Tuning a nanobody against a stress-response A/B barrel protein

The target is a stress-response A/B barrel domain-containing protein from Rhodobacterales: MLRHIVLISFKAEATAAQRDAWRVAVTDMCETSSEVLSFTLGDNIGRGPNHQDSALVADFRDVAAFRRYIASAAHLEYVENHARHVVETIAAIQHEH

The starting binder is a nanobody: EVQLVESGGGLVQPGGSLTLSCAASGSIDDDYIMAWYRQAPGKKRELVAGIIDESNTHYMDSVKGRFTISRDNAKNSVYLQMNSLRAEDTAVYYCAAYDIYTASFDNYWGQGTLVTVSS

Predicted structure:
Amino acid sequence: MLRHIVLISFKAEATAAQRDAWRVAVTDMCETSSEVLSFTLGDNIGRGPNHQDSALVADFRDVAAFRRYIASAAHLEYVENHARHVVETIAAIQHEH
Amino acid sequence: EVQLVESGGGLVQPGGSLTLSCAASGSIDDDYIMAWYRQAPGKKRELVAGIIDESNTHYMDSVKGRFTISRDNAKNSVYLQMNSLRAEDTAVYYCAAYDIYTASFDNYWGQGTLVTVSS
Repeated sequence: MLRHIVLISFKAEATAAQRDAWRVAVTDMCETSSEVLSFTLGDNIGRGPNHQDSALVADFRDVAAFRRYIASAAHLEYVENHARHVVETIAAIQHEH
Repeated sequence: EVQLVESGGGLVQPGGSLTLSCAASGSIDDDYIMAWYRQAPGKKRELVAGIIDESNTHYMDSVKGRFTISRDNAKNSVYLQMNSLRAEDTAVYYCAAYDIYTASFDNYWGQGTLVTVSS
């Protein structure tokens, strides 16, 4: 099983409404994808200087499943309509578990 | 630092065919999503087709069965075969590359190539 972990920071100019729309879009994308076995999305509640704004943890069957998810219409539309305009930076790691 | 250059656009009759080509100046591999977007006057840019590899392709509904995206990593090139063209396919077509491991969601973009479908 492949676990994909993403930490993001929002653009300074992203409004609260845009951030909320981003959360809805990520959740909807993950819930409707047949490749996403399970996921969590949460906002940072910590106060550390290295703490990012939000985290997604998503599980996939394998790398091939992740690549189908990344290439999917839903993911590409998510990027074009939301992430490109809202996300400043991303850090990611994938591991087997 | 991928630079993308599109070619193959032009004027074509409804029902005709065109092949668009996109040459990349940097090495592209399976960690890039390569895509074609289009933008008609007064409309939002829209995703037409995307490809990671031969088994991972996507098409917008209105072009399924008419358009085929392909890539040749040895030639650093991406193609869009457009068949059965319609007036509504008239747009500037852009090649794009998205590195799935980038620290941002920015695409590399080409300059665009105009496709006009007119009787």

The site is mostly helical, running from target Phe66 to Arg84 and on through Val87 into a strand that carries Ile90. It mixes nonpolar residues, such as Ile70, Leu76 and Val79, with charged ones, such as Arg67 and Glu80. Numbering is sequential along each chain and follows no antibody scheme.

All structures and outcomes here are computed; none comes from an experiment. Each candidate makes substitutions in the parent, the best binder so far, and is compared with it.

1. Is there any binding penalty from changing isoleucine 100 to tyrosine, alanine 103 to methionine and asparagine 107 to glutamine in CDR3? Prediction: Yes, a penalty, so the parent stays. In the parent, Ile100 rests against target Ile70, Ala103 shares a backbone hydrogen bond with target Ile90, and Asn107 grazes target Arg84. The candidate cannot be placed reliably, and no single substitution can be blamed.

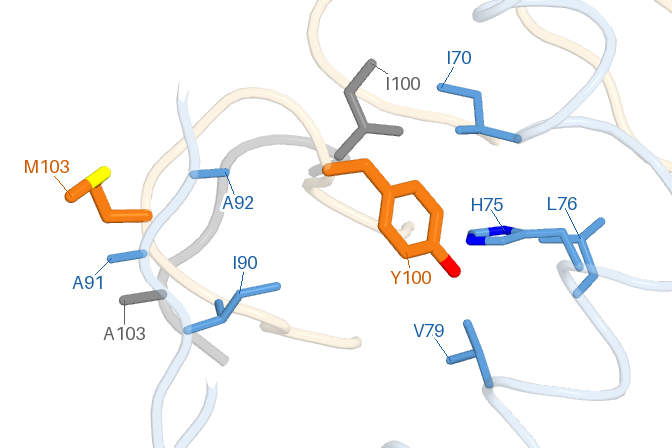
Isoleucine 100 to tyrosine and alanine 103 to methionine, with old side chains gray, new ones orange, and target residues, including Ile70 and Ile90, blue. Here and below, any dashes link polar atoms that lie close in one sampled model; the discussion ignores those that don't recur across predictions.

2. What would you expect aspartate 30 to phenylalanine, in CDR1, to do to binding strength? Prediction: Probably weaken it, and the parent stays. Binder Asp30 makes a backbone hydrogen bond with target Arg67. With phenylalanine, no dependable arrangement emerges. A bulky aromatic ring may suit this polar spot poorly.

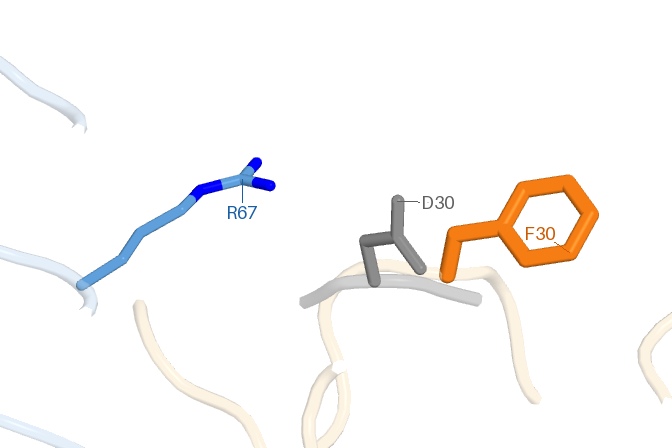
Aspartate 30 to phenylalanine, beside target Arg67.

3. After tyrosine 98 to arginine, in CDR3, does the binder attach better? Prediction: Yes, it attaches better, and this becomes the parent. Tyr98 has no lasting partner, whereas Arg98 lies against target Val79, presumably using the nonpolar stem of its side chain. Binder Tyr37 also gains a hydrogen bond to target Glu80, and binder Asn56 and His58 meet target Ala71 and Leu76, so part of the benefit may be indirect.

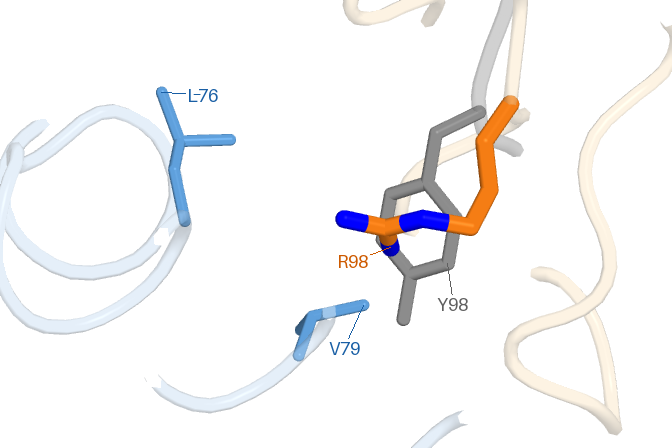
Tyrosine 98 to arginine, with target Leu76 and Val79.

4. Does aspartate 31 to leucine, in CDR1, carry a binding penalty? Prediction: Yes, it does, and Asp31 stays. Its salt bridge with target Arg67 gives way to a glancing touch from the uncharged leucine. Binder Asp30 picks up a salt bridge to the same arginine, but apparently does not make up the loss.

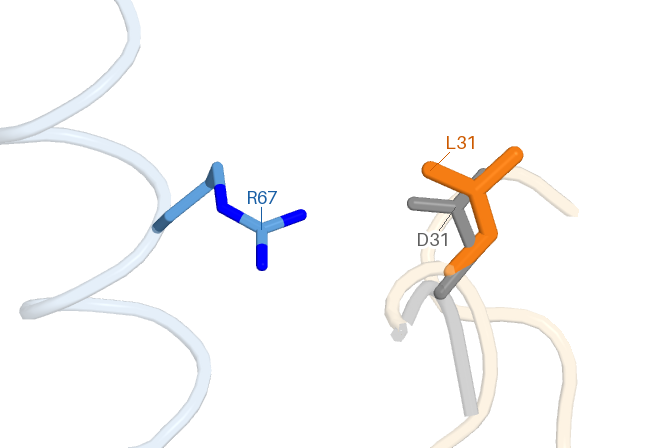
Aspartate 31 to leucine, beside target Arg67.

5. What, if anything, should serine 104 to threonine, in CDR3, do to binding? Prediction: Probably strengthen it, and Thr104 is carried forward. Serine brushes target Glu88, while threonine brushes Thr89 as well. Such light contacts explain little, though threonine's preference for extended backbones may help beside the target strand.

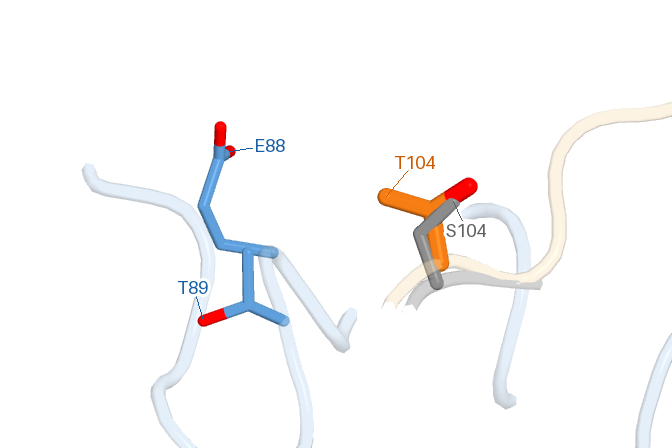
Serine 104 to threonine, with target Glu88 and Thr89.

6. Does the binder attach better after phenylalanine 105 to asparagine, in CDR3? Prediction: No, it attaches less well, and the parent stays. Phe105 nestles among target Val79, Ala83, Arg84, Val87 and Ile90. Asparagine makes a backbone hydrogen bond to Arg84 but keeps only the packing against Val79. A small polar group seems unable to cover this largely nonpolar patch.

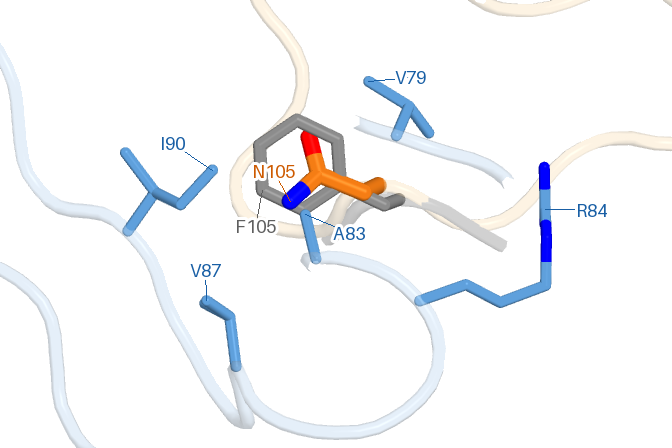
Phenylalanine 105 to asparagine, among target Val79, Ala83, Arg84, Val87 and Ile90.

7. Any binding penalty from phenylalanine 105 to tryptophan? Prediction: Yes, a penalty, so Phe105 remains. Tryptophan reaches most of the same patch, adds target His75 and makes a backbone hydrogen bond to Arg84. However, binder Asn56 loses target Ala71, and binder Arg98 loses target Val79. The larger ring may fit only at the expense of packing elsewhere.

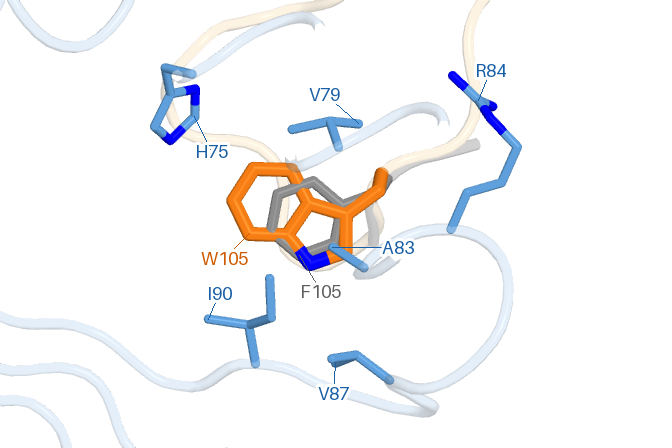
Phenylalanine 105 to tryptophan, with target residues including His75, Val79 and Ile90.

8. How would you expect phenylalanine 105 to arginine to affect binding? Prediction: Probably weaken it greatly, and the parent stays. Arginine finds no stable contact, and the binder shifts. Binder Ala103 loses its backbone bond to target Ile90, and binder Tyr37 its packing against target Glu80. The cost of burying a charge in the nonpolar patch is a likely cause.

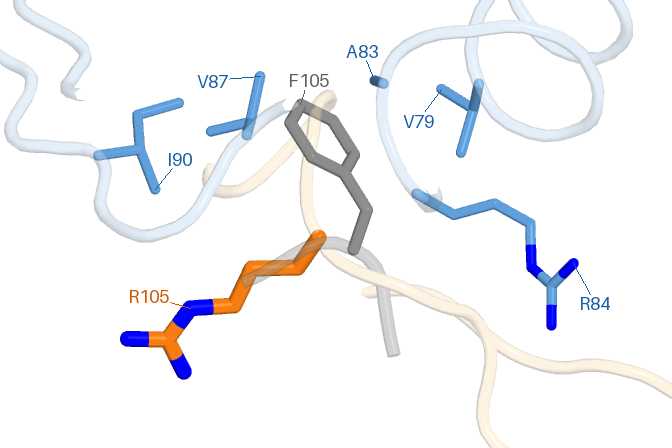
Phenylalanine 105 to arginine, with target Val79, Ala83, Arg84, Val87 and Ile90.

9. After histidine 58 to tryptophan, in CDR2, does the binder hold on better? Prediction: No, about as before, and the parent is unchanged. Both side chains lie against target Ala73 and Leu76. Tryptophan adds packing and a hydrogen bond with target Glu77, which shows that extra contacts need not improve a design.

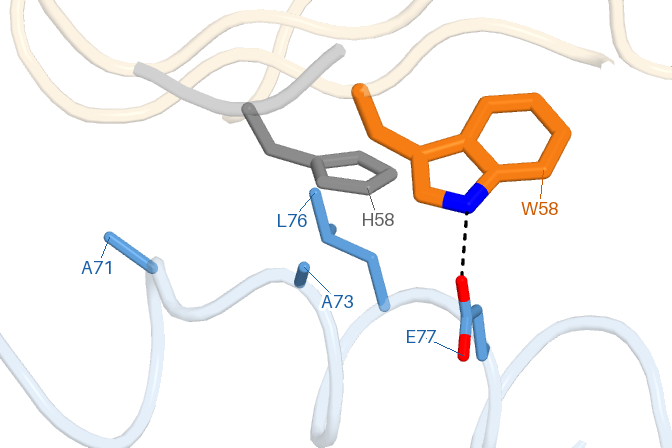
Histidine 58 to tryptophan, with target Ala71, Ala73, Leu76 and Glu77.

10. Is there a binding cost to glycine 50 to tryptophan in CDR2, with tyrosine 101 to methionine and alanine 103 to histidine in CDR3? Prediction: Yes, a large one, and none is kept. Gly50 only skims target Leu76, while Trp50 presses against it, Ala71 and Ser72. Met101 gives up tyrosine's contact with target Phe66. His103 meets target His4, Phe66, Ala92 and Gln94 but lacks the backbone bond to Ile90. Binder Asp30, Ile33 and Asn56 also lose contacts, so the combined bulk may disturb the fit.

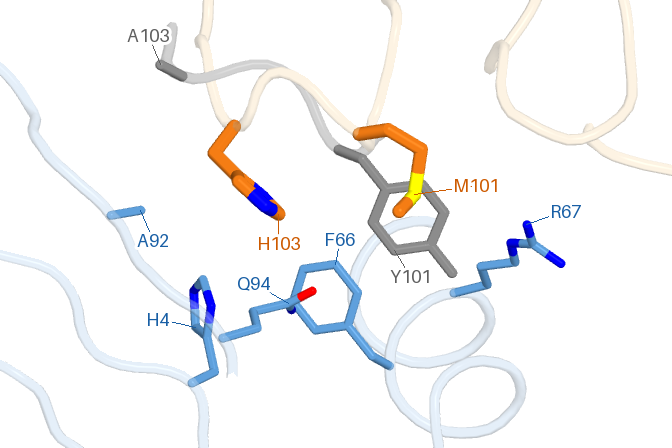
Alanine 103 to histidine and tyrosine 101 to methionine, with the old binder laid onto the new pose, near target His4, Phe66, Arg67, Ala92 and Gln94.

11. What might asparagine 56 to serine, in CDR2, do to binding strength? Prediction: Probably nothing, and the parent stays. Asn56 sits against target Ala71, whereas the shorter serine only just reaches it and Arg68. Binder Arg98 also loses target Val79, which suggests that neither packing contact is decisive.

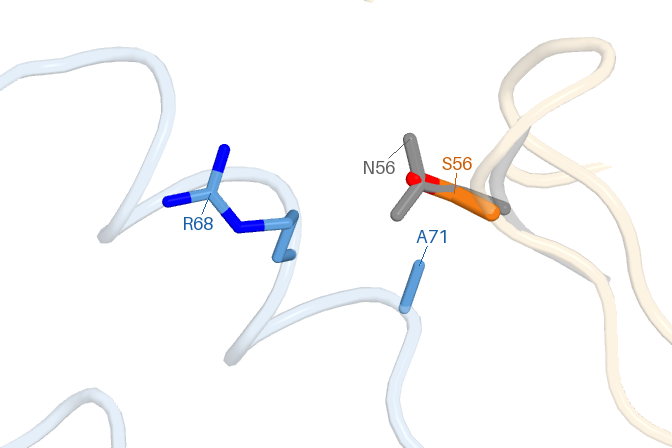
Asparagine 56 to serine, with target Arg68 and Ala71.

12. Does the binder attach better after aspartate 30 to glutamate, alanine 103 to valine and phenylalanine 105 to isoleucine? Prediction: No, less well, so the parent stays. Glu30 and Val103 preserve the backbone bonds to target Arg67 and Ile90. Ile105 gains a backbone bond to target Arg84 but misses Val79 and Val87, and binder Arg98 comes near the like-charged Arg84. Poorer coverage of the patch is plausible, though no substitution is isolated.

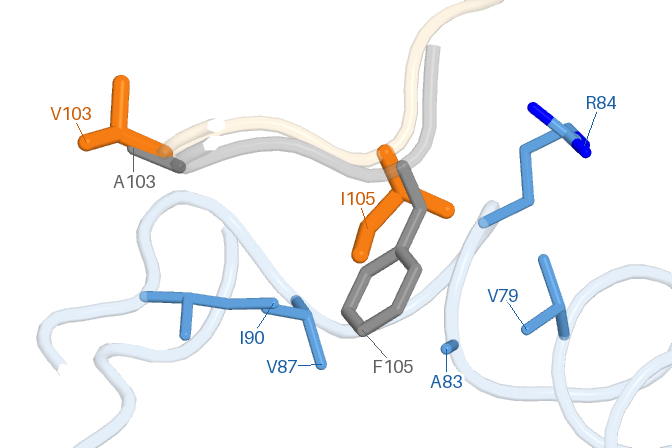
Phenylalanine 105 to isoleucine and alanine 103 to valine, with target residues including Val79, Val87 and Ile90.

13. Any binding penalty from arginine 98 to tryptophan, isoleucine 100 to asparagine and phenylalanine 105 to valine? Prediction: Yes, a heavy one, and all are dropped. In the parent, these CDR3 residues cover target Val79, Ile70 and the patch around Val87. The candidate has no trustworthy placement, so lost nonpolar packing is only a possible explanation.

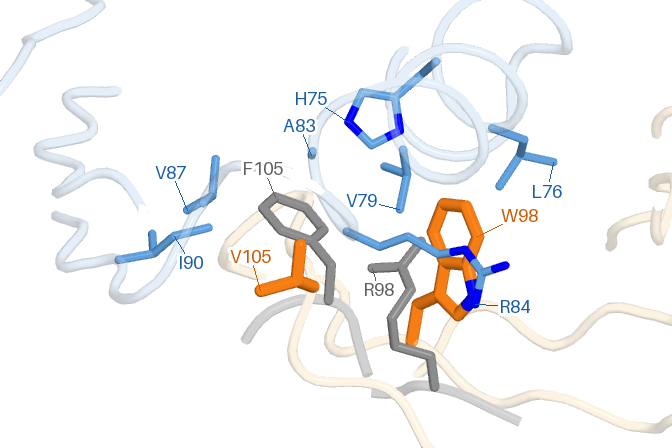
Phenylalanine 105 to valine and arginine 98 to tryptophan, with target residues including Leu76, Val79 and Ile90.

14. What would you expect isoleucine 52 to leucine, in CDR2, to do to binding? Prediction: Probably strengthen it, and Leu52 joins the parent. Leucine keeps the contact with target Ala71 and adds Arg67, perhaps because its branch sits farther from the backbone. Around target Arg84, binder Asn107 gains a hydrogen bond, Phe105 trades packing for a backbone hydrogen bond, and Arg98 brings a like charge close.

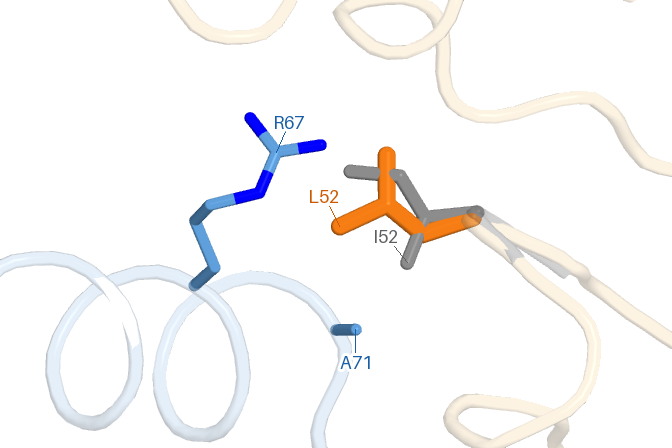
Isoleucine 52 to leucine, with target Arg67 and Ala71.

15. After serine 55 to threonine, asparagine 56 to isoleucine and histidine 58 to valine, all in CDR2, is attachment better? Prediction: Yes, it is better, and all are carried forward. Position 55 has no steady partner before or after. Ile56 keeps target Arg68 and exchanges Ala71 for Arg67, while Val58 keeps target Ala73 and releases Leu76. In the binder framework, Leu47 gains target Ala73, and Arg45 forms a salt bridge with target Glu80 as Tyr37 loses its hydrogen bond there. Binder Arg45 also replaces Arg98 near target Arg84, and Phe105 loses its backbone bond. The credit belongs to the group.

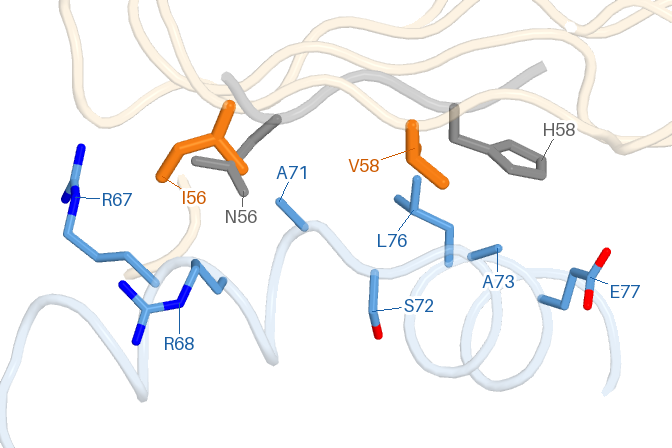
Histidine 58 to valine and asparagine 56 to isoleucine, with target residues including Arg67, Arg68, Ala73 and Leu76.

16. Is there a binding penalty from aspartate 53 to glycine in CDR2, with threonine 102 to serine and alanine 103 to proline in CDR3? Prediction: None; it is a bonus, and this becomes the parent. Gly53 gives up a salt bridge with target Arg67. Ser102 still grazes target Ile90, and Pro103 retains the backbone bond to it. These contacts do not explain the gain. Proline may stiffen the loop usefully, but it is not tested alone.

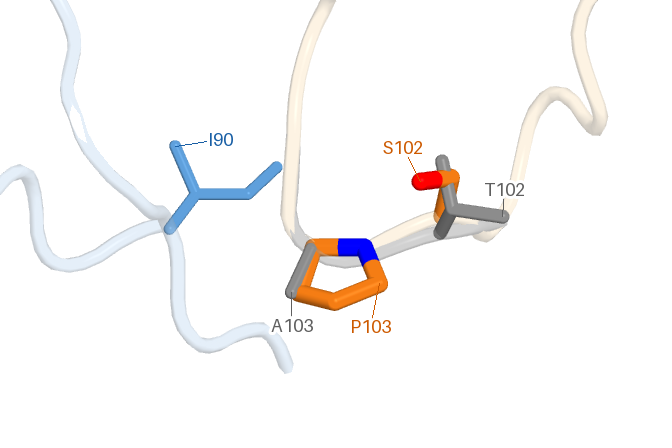
Alanine 103 to proline and threonine 102 to serine, beside target Ile90.

17. What, if anything, would aspartate 30 to arginine do to binding strength? Prediction: Probably nothing, so the parent stays. The backbone hydrogen bond to target Arg67 survives despite the neighboring like charges, although binder Ile100 loses its contact with that arginine. The backbone seems to matter more here than the charge.

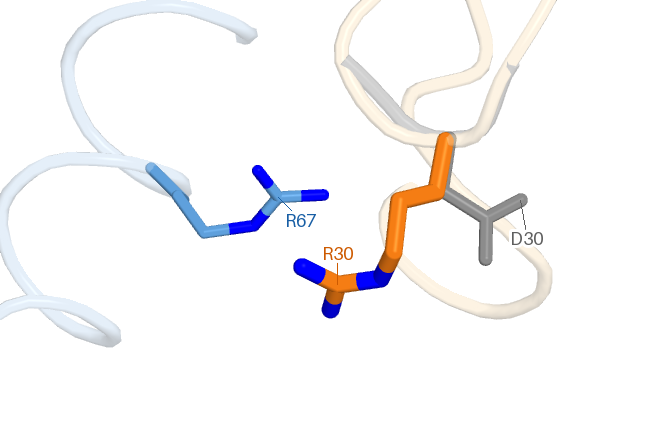
Aspartate 30 to arginine, beside target Arg67.

The best design combines candidates 3, 5, 14, 15 and 16. It is predicted to be far better than the start, with a confidently modelled interface.

Its sequence is: EVQLVESGGGLVQPGGSLTLSCAASGSIDDDYIMAWYRQAPGKKRELVAGILGETITVYMDSVKGRFTISRDNAKNSVYLQMNSLRAEDTAVYYCAARDIYSPTFDNYWGQGTLVTVSS

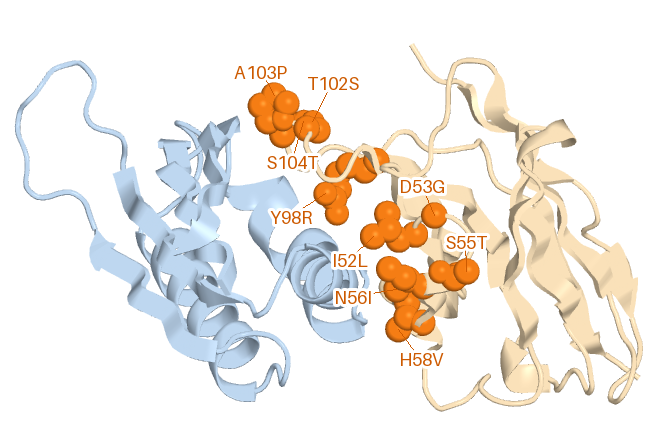
The whole final complex, with the target pale blue, the binder pale orange and side chains that differ from the start as orange spheres.

What does this target want from a binder? In CDR3, the predictions favor phenylalanine at 105, covering target Val79, Ala83, Arg84, Val87 and Ile90. They also favor a compact residue at 103 that preserves the backbone bond to target Ile90, with threonine at 104 and arginine at 98. Binder Ile100 and Tyr101 cover target Ile70 and Phe66, though neither is varied alone.

Around target Arg67, the predictions favor aspartate at binder position 31 for its salt bridge and leucine at 52 for packing. Nonpolar Ile56 and Val58 are favored as part of a group. Binder Ile33 and Leu47 against target Leu76, and binder Tyr37 and Arg45 against target Glu80, complete the interface but are untested.

The predictions argue against a polar, charged or larger residue at 105, phenylalanine at 30, leucine at 31, and the combination of Trp50, Met101 and His103. Added bulk can bring new contacts with no gain in predicted binding, so check first that the nonpolar patch stays covered and the bond to the target strand stays intact.